# Reading a nanobody interface through its side chains

The target is a putative transcriptional regulator of the XRE family from Streptococcus.

Target sequence: MALDQFVAERIQTLRKDFHLTQEQLAEAAGLDVSSIAKIERGERSNIKVNTLEKIVDAFGLSMSTFFQQHVHDKDENASNDLSFEKFQKTLLRLSPEKRKEYLKLFEAIVNVESMQY

Starting nanobody, numbered sequentially along its chain: DVQLVESGGGLVQPGGSLRLSCAASGFTFSSYNMGWFRQAPGKEREFIGGITRPSGFTYYAVSVKGRFTISRDNSKNTLYLQMNSLRPEDTAVYYCAAAPDGILLREELYDYWGQGTLVTVSS

This is the structural model for those sequences.
């Protein structure tokens, strides 16, 4: 899927999940209504990065989360991805030394199951 | 120290209204999405609605949509829940919670939680 199509579809999906009109989203993002409409229709494939950032921030998301494949809460895979993201955040709060140690141990545990005798 | 403190709970008759407040301290309130959850006796905690950072899109569970309204005042570091047309099934402990990222219907994704305030809807 082309990036501009992904962005257009993701913005529309999120807007509908929040039950917003294009007007309401544009106002919250500090944009003209025509900008949201054109982005969602795919008519402006050259979206400025700052424009996208304003839209994504209006949804309360980081850009990283916006581009994740499963942002919907109803999808079981999306729920598993959000739980994994929470685990990653927990690891990042550790000191760099402890984080490295835990990652080595976790990788060792996972790799034991792949060993052949 | 991060704190979220709910207030405004109490006893109310069916059809009545209550307004809950959640006072936040110890973090940059305007940088967090906020959620309301509730837990009825003998049931699992359920998401009832949320509001995005900073000025806030709102999202509501079907069970409360049209009756409950979430708002925030970033200058007072306070989250609000206006509950109208209350029903006996709205009886629960109500919790506010804070998350820095995501549209979070699931409680495991919230970083900070209040202690809860009891709402009882009974004649």
């Amino acid at each position: 899927m082309a990036l501009d199509q992904f962005v257009a579809e993701r913005i529309q999906t999120l807007r509908k999940d929040f039950h917003l009109t294009q007007e309401q989203l544009a106002e919250a993002a500090g944009l003209d209504v025509s900008s949201i409409a054109k982005i969602e229709r795919g008519e402006r494939s050259n979206i400025k990065v700052n424009t996208l950032e304003k839209i994504v921030d209006a949804f309360g998301l980081s850009m990283s989360t916006f581009f994740q494949q499963h942002v919907h809460d109803k999808d079981e895979n999306a729920s598993n991805d959000l739980s994994f993201e929470k685990f990653q955040k927990t690891l990042l709060r550790l000191s760099p030394e402890k984080r490295k140690e835990y990652l080595k141990l976790f990788e060792a545990i996972v790799n034991v199951e792949s060993m052949q005798y | 120290d991060v704190q979220l403190v709910e207030s405004g709970g109490g006893l109310v008759q069916p059809g009545g209204s209550l307004r809950l407040s959640c006072a936040a301290s110890g973090f940059t309130f305007s940088s967090y999405n906020m959620g309301w959850f509730r837990q009825a006796p003998g049931k699992e905690r359920e998401f009832i609605g949320g509001i995005t950072r900073p000025s806030g899109f709102t999202y509501y569970a079907v069970s409360v949509k049209g009756r409950f309204t979430i708002s925030r005042d970033n200058s007072k570091n306070t989250l609000y829940l206006q509950m109208n047309s209350l029903r006996p099934e709205d009886t629960a402990v109500y919790y506010c919670a804070a998350a820095p990222d995501g549209i979070l219907l699931r409680e495991e994704l919230y970083d900070y939680w209040g202690q809860g305030t009891l709402v009882t809807v009974s004649s």

All structures and outcomes here are computed rather than measured, and real binding may differ.

## The CDR2 and CDR3 loops

Do the binder's CDR2 edits Thr52→Ile and Arg53→Lys leave binding unchanged?

Result: No, predicted binding goes down. In the starting binder, Thr52 hydrogen-bonds to the target's backbone at Ala58, and Arg53 does so at Gly60 and Leu61. Isoleucine lacks the hydroxyl and lysine offers fewer donors, but the mutant cannot be placed reliably, and either edit could be responsible.

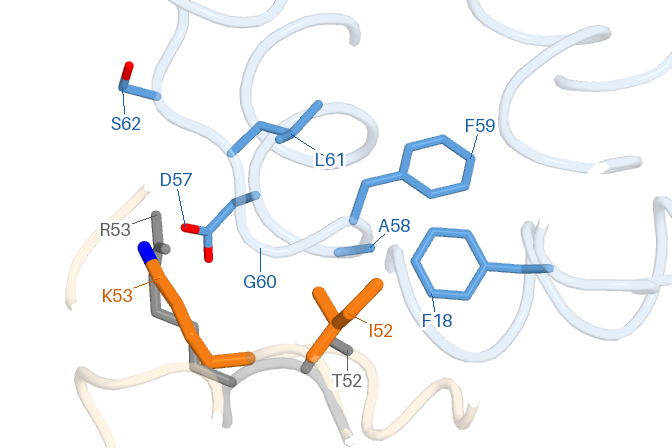
Thr52→Ile and Arg53→Lys on the earlier pose, with old side chains gray, new ones orange and target residues, including Ala58 and Gly60, blue. Here and below, any dashes link polar atoms that lie close in one sampled model; only those that persist from model to model count as bonds in the text.

Would a mutant with Asp101→Phe and Glu108→Ser in CDR3 lose grip?

Result: Yes, its modelled grip loosens. Binder Asp101 hydrogen-bonds to target Ser62 and Thr65, which a phenyl ring cannot do, while binder Glu108 only grazes the target. That makes the aspartate the likelier loss, though no dependable pose emerges.

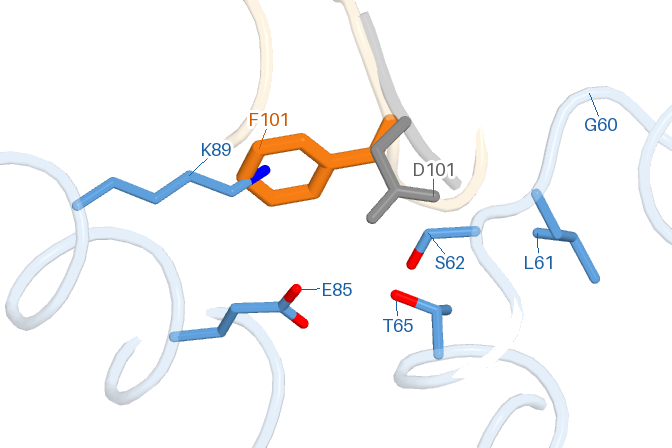
Asp101→Phe overlaid on the earlier pose, near target Ser62 and Thr65.

Is binding preserved with Phe57→Ser in CDR2 and Leu109→Lys in CDR3?

Result: No, it is predicted to fall. Binder Phe57 lies in a hydrophobic patch of target Phe18, Leu20, Leu25, Ala28, Ala58 and Phe59, and binder Leu109 touches target Leu82. Both replacements are polar and probably surrender packing, although the mutant's placement is uncertain.

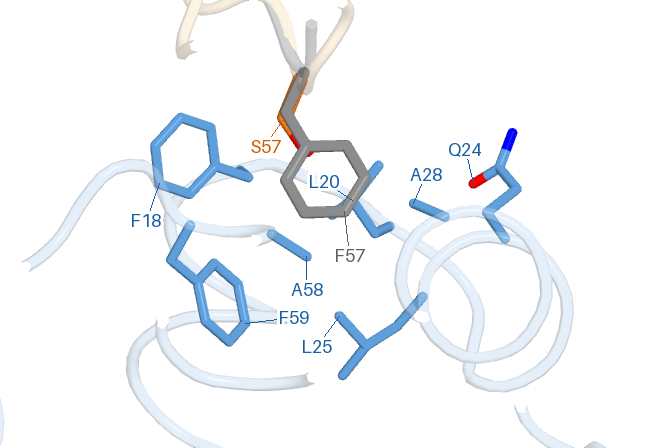
Phe57→Ser on the earlier pose, among target Phe18, Leu20, Leu25 and Phe59.

How does a mutant with only Thr52→Leu compare with the working design, still the starting sequence?

Result: It is expected to bind more weakly. The binder's small threonine fits against target Phe18, Phe59 and Gly60. Leucine adds bulk and removes the hydroxyl, and either change might explain the lack of a convincing pose.

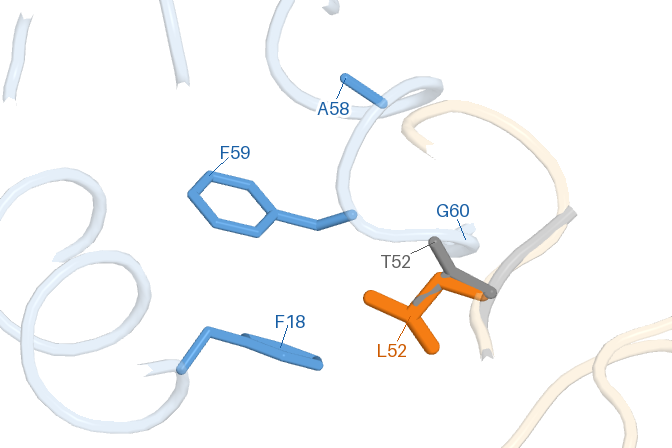
Thr52→Leu on the earlier pose, beside target Phe18, Phe59 and Gly60.

Would you expect Tyr59→Asn in CDR2 to help the binder engage?

Result: Yes, it is predicted to help, and it enters the working design. Tyrosine rests against target Asp17 and Phe18, whereas asparagine touches only Phe18. A smaller polar residue may suit this helix end, but the contacts alone do not explain the gain.

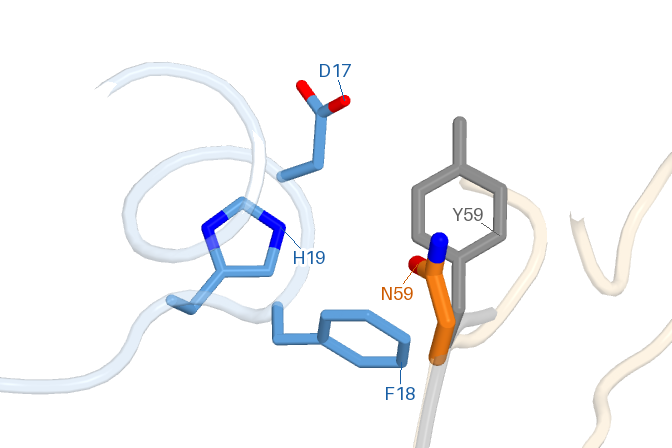
Tyr59→Asn beside target Asp17, Phe18 and His19.

## Around the target's Gly60 loop

Do Asn33→Tyr in CDR1 and Asp101→Gly in CDR3 leave binding unchanged?

Result: No, computed binding drops sharply. Binder Asn33 hydrogen-bonds to the backbone of target Gly60, while binder Asp101 holds target Ser62 and Thr65. Tyrosine may crowd the loop, and glycine has no side chain to bond with, but the mutant gives no trustworthy structure to check.

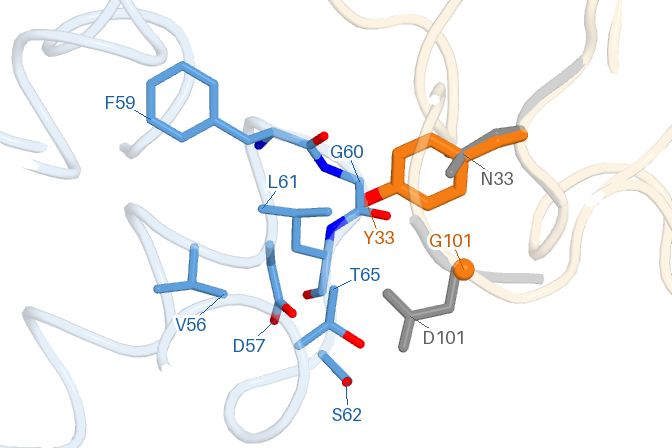
Asn33→Tyr and Asp101→Gly on the earlier pose, around target Gly60, Ser62 and Thr65.

Would the binder lose grip with Phe57→Asn and Leu109→Ala?

Result: Yes, its predicted grip loosens greatly, and its position becomes uncertain. Binder Leu109 now bonds to target Lys89 through its own backbone, which alanine retains. Suspicion therefore leans toward the polar amide replacing a ring in the target's hydrophobic patch.

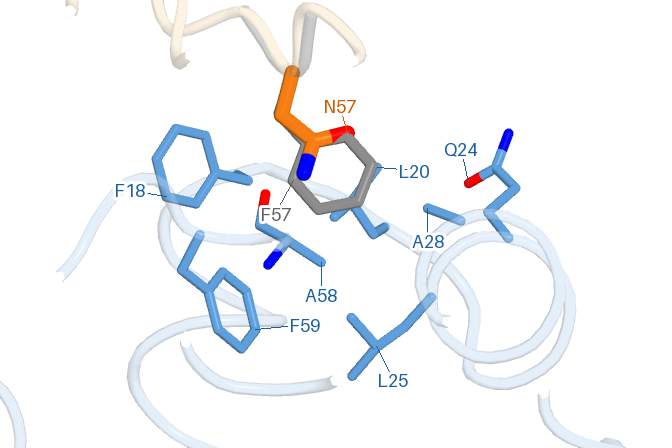
Phe57→Asn overlaid on the earlier pose, facing target Phe18, Leu25 and Phe59.

Is binding preserved in a mutant with Arg53→Phe and Leu109→Asp?

Result: No, modelled binding is much reduced. Binder Arg53 forms a salt bridge with target Asp57 and a hydrogen bond to the target's Gly60 backbone, and phenylalanine's ring can make neither. The aspartate's new charge may also matter, and no reliable pose separates the two effects.

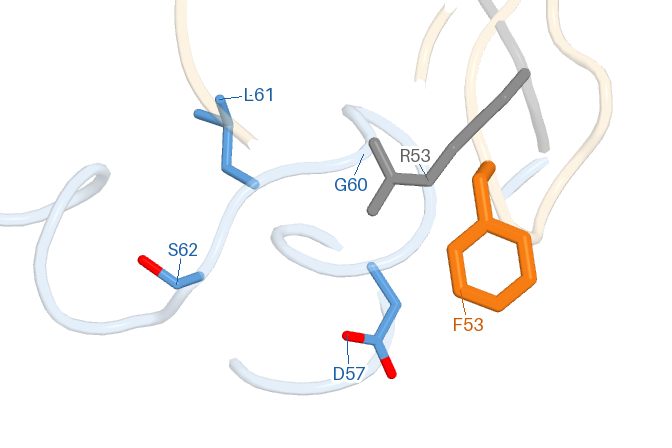
Arg53→Phe near target Asp57, Gly60 and Leu61.

How does a mutant with Phe57→Ile and Asp101→Met compare with the working design?

Result: It is predicted to bind far more weakly, with no settled pose. Isoleucine stays hydrophobic but branches near the backbone, so it may fit the target's patch poorly. Methionine cannot reproduce the carboxylate's bonds to target Ser62 and Thr65. Either could account for the drop.

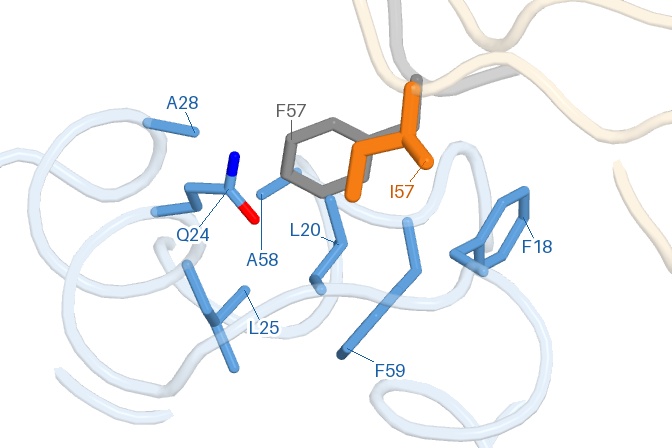
Phe57→Ile on the earlier pose, among target Phe18, Leu20, Ala28 and Phe59.

## The flanking helices

Would you expect Ile103→Phe and Leu109→Ser in CDR3 to help engagement?

Result: Yes, predicted engagement improves, and both edits are kept. Binder Ile103 only brushes target Leu61, whereas phenylalanine reaches target Leu14, Leu61, Thr65 and Val71. Binder Ser109 loses the backbone bond to target Lys89. Fuller packing by the ring is a plausible cause, though neither edit is tested alone.

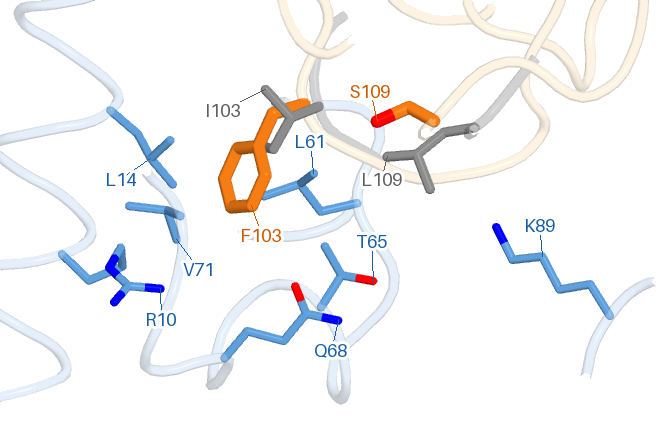
Ile103→Phe and Leu109→Ser with target Leu14, Leu61, Val71 and Lys89.

Does Thr52→Ile by itself leave binding unchanged?

Result: No, predicted binding falls steeply. Isoleucine touches target Phe18 and Phe59 just as threonine does, but binder Phe57 loses contact with target Ala58 and Phe59. The extra bulk appears to disturb a neighbour's packing, consistent with the earlier leucine result.

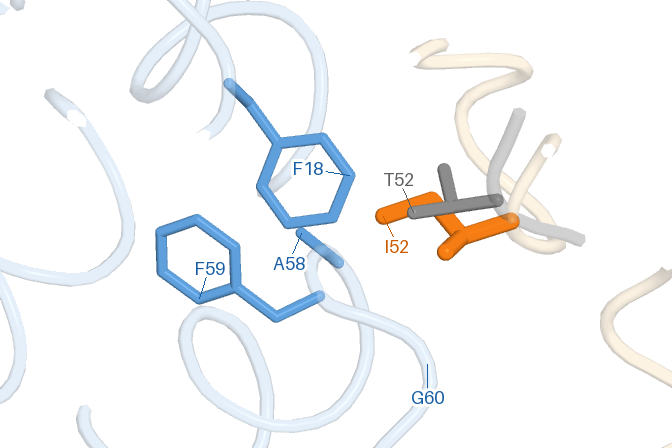
Thr52→Ile against target Phe18, Ala58 and Phe59.

Would Pro54→Ser in CDR2 and Leu105→Lys in CDR3 cost the binder its grip?

Result: No, its modelled grip tightens, and both join the working design. Neither old residue has a steady target contact, nor does the lysine, but serine hydrogen-bonds to target Asp57. Binder Ser55 also gains packing against target Ala58, while binder Asn59 and Gly102 bond to the target's backbone at Asp17 and Gly60, respectively. Removing proline may let CDR2 settle, although the lysine could contribute indirectly.

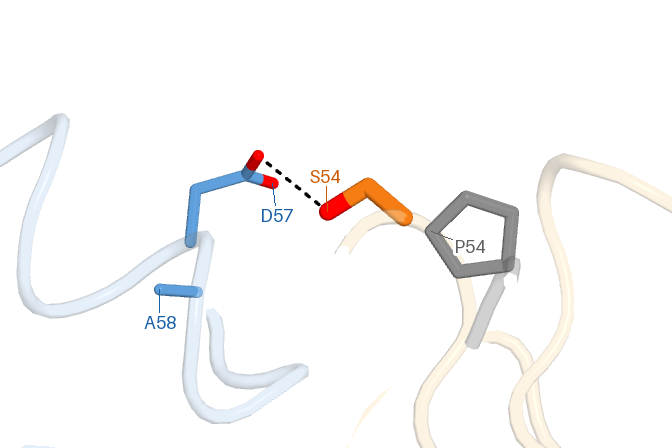
Pro54→Ser beside target Asp57 and Ala58.

Is binding preserved with Phe57→Leu in CDR2?

Result: Yes, predicted binding is essentially preserved, and the working design keeps phenylalanine. Leucine still meets target Phe18, Leu20, Ala28 and Ala58, though it misses Leu25 and Phe59. An aromatic ring thus seems optional if a suitably shaped hydrophobic side chain takes its place.

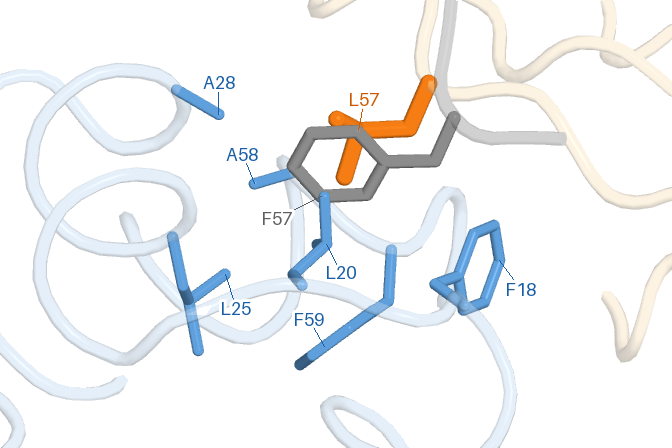
Phe57→Leu among target Phe18, Leu20, Leu25, Ala28, Ala58 and Phe59.

## The CDR3 face and the target's Phe18

How does a mutant with only Asp101→Leu compare with the working design?

Result: It is expected to bind far more weakly. Leucine is roughly aspartate's shape but cannot make its side-chain hydrogen bonds to target Ser62 and Thr65, and no credible pose remains. This isolated edit suggests that the polar bonds matter, which fits every earlier replacement here.

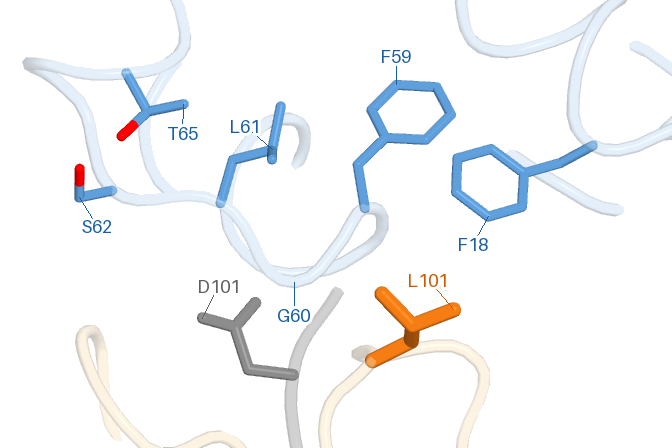
Asp101→Leu near target Leu61, Ser62 and Thr65.

Would you expect Asn59→Tyr in CDR2 and Gly102→Arg in CDR3 to help?

Result: No, they are predicted to hinder engagement severely. Arginine keeps the backbone bond to target Gly60 and adds contacts, including a hydrogen bond to target Gln68 and a salt bridge to target Glu85. However, tyrosine forfeits the bond to target Asp17, binder Thr52 leaves target Phe59 and Gly60, and binder framework Lys65 loses target His19. Disruption around CDR2 may outweigh the additions, though the blame cannot be divided.

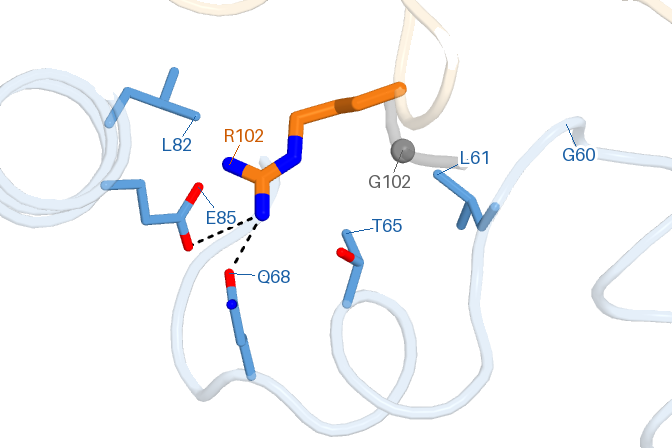
Gly102→Arg with target Gly60, Gln68, Leu82 and Glu85.

Does Leu104→Gly in CDR3 leave binding unchanged?

Result: Yes, computed binding is about the same, and the working design keeps leucine. Glycine gives up contact with target Phe18, but binder Phe103 picks it up while leaving target Leu14 and Leu61. Binder Ser54 loses its bond to target Asp57, and binder Asp101 gains packing against target Thr65. These shifts may roughly cancel.

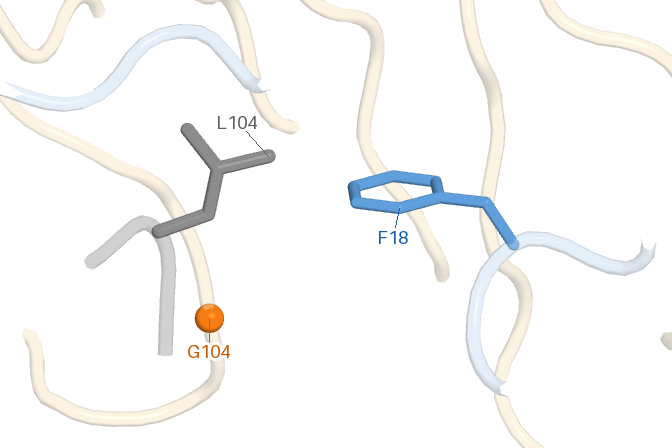
Leu104→Gly beside target Phe18.

## The whole interface

The best design overall carries Pro54→Ser, Tyr59→Asn, Ile103→Phe, Leu105→Lys and Leu109→Ser, and is predicted to bind far better than the start.

Final sequence: DVQLVESGGGLVQPGGSLRLSCAASGFTFSSYNMGWFRQAPGKEREFIGGITRSSGFTNYAVSVKGRFTISRDNSKNTLYLQMNSLRPEDTAVYYCAAAPDGFLKREESYDYWGQGTLVTVSS

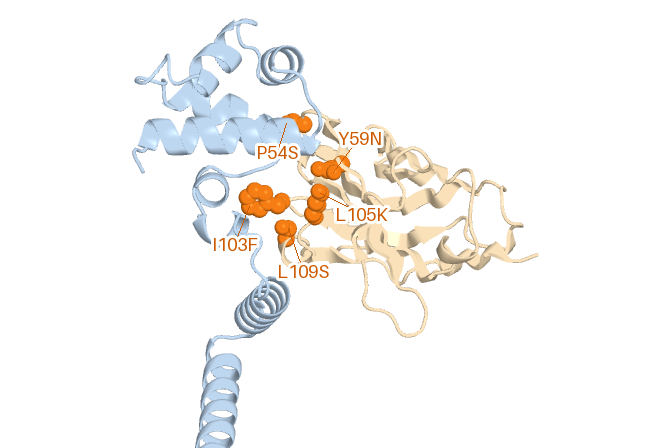
The final complex, with the target pale blue, the binder pale orange and side chains that differ from the start as orange spheres.

So what does this target want? The predictions favor polar partners around its Gly60 loop: binder Asn33, Arg53 and Gly102 bond to that backbone, and binder Asp101 holds target Ser62 and Thr65. They also favor a small residue at binder position 52, where threonine outperforms leucine and isoleucine, phenylalanine or leucine at 57 for the hydrophobic patch, and asparagine over tyrosine at 59.

Binder Phe103 and Ser54 look useful, though each arrives with a second edit. Binder Asp111 pairs with target Lys89 and Arg93 but is never varied, and binder Leu104 appears dispensable.

The predictions argue against extra bulk at binder position 52 and against removing the carboxylate at 101. Less directly, they discourage polar residues at 57 and replacing the arginine at 53. Added contacts are a poor guide when established ones are lost along the way.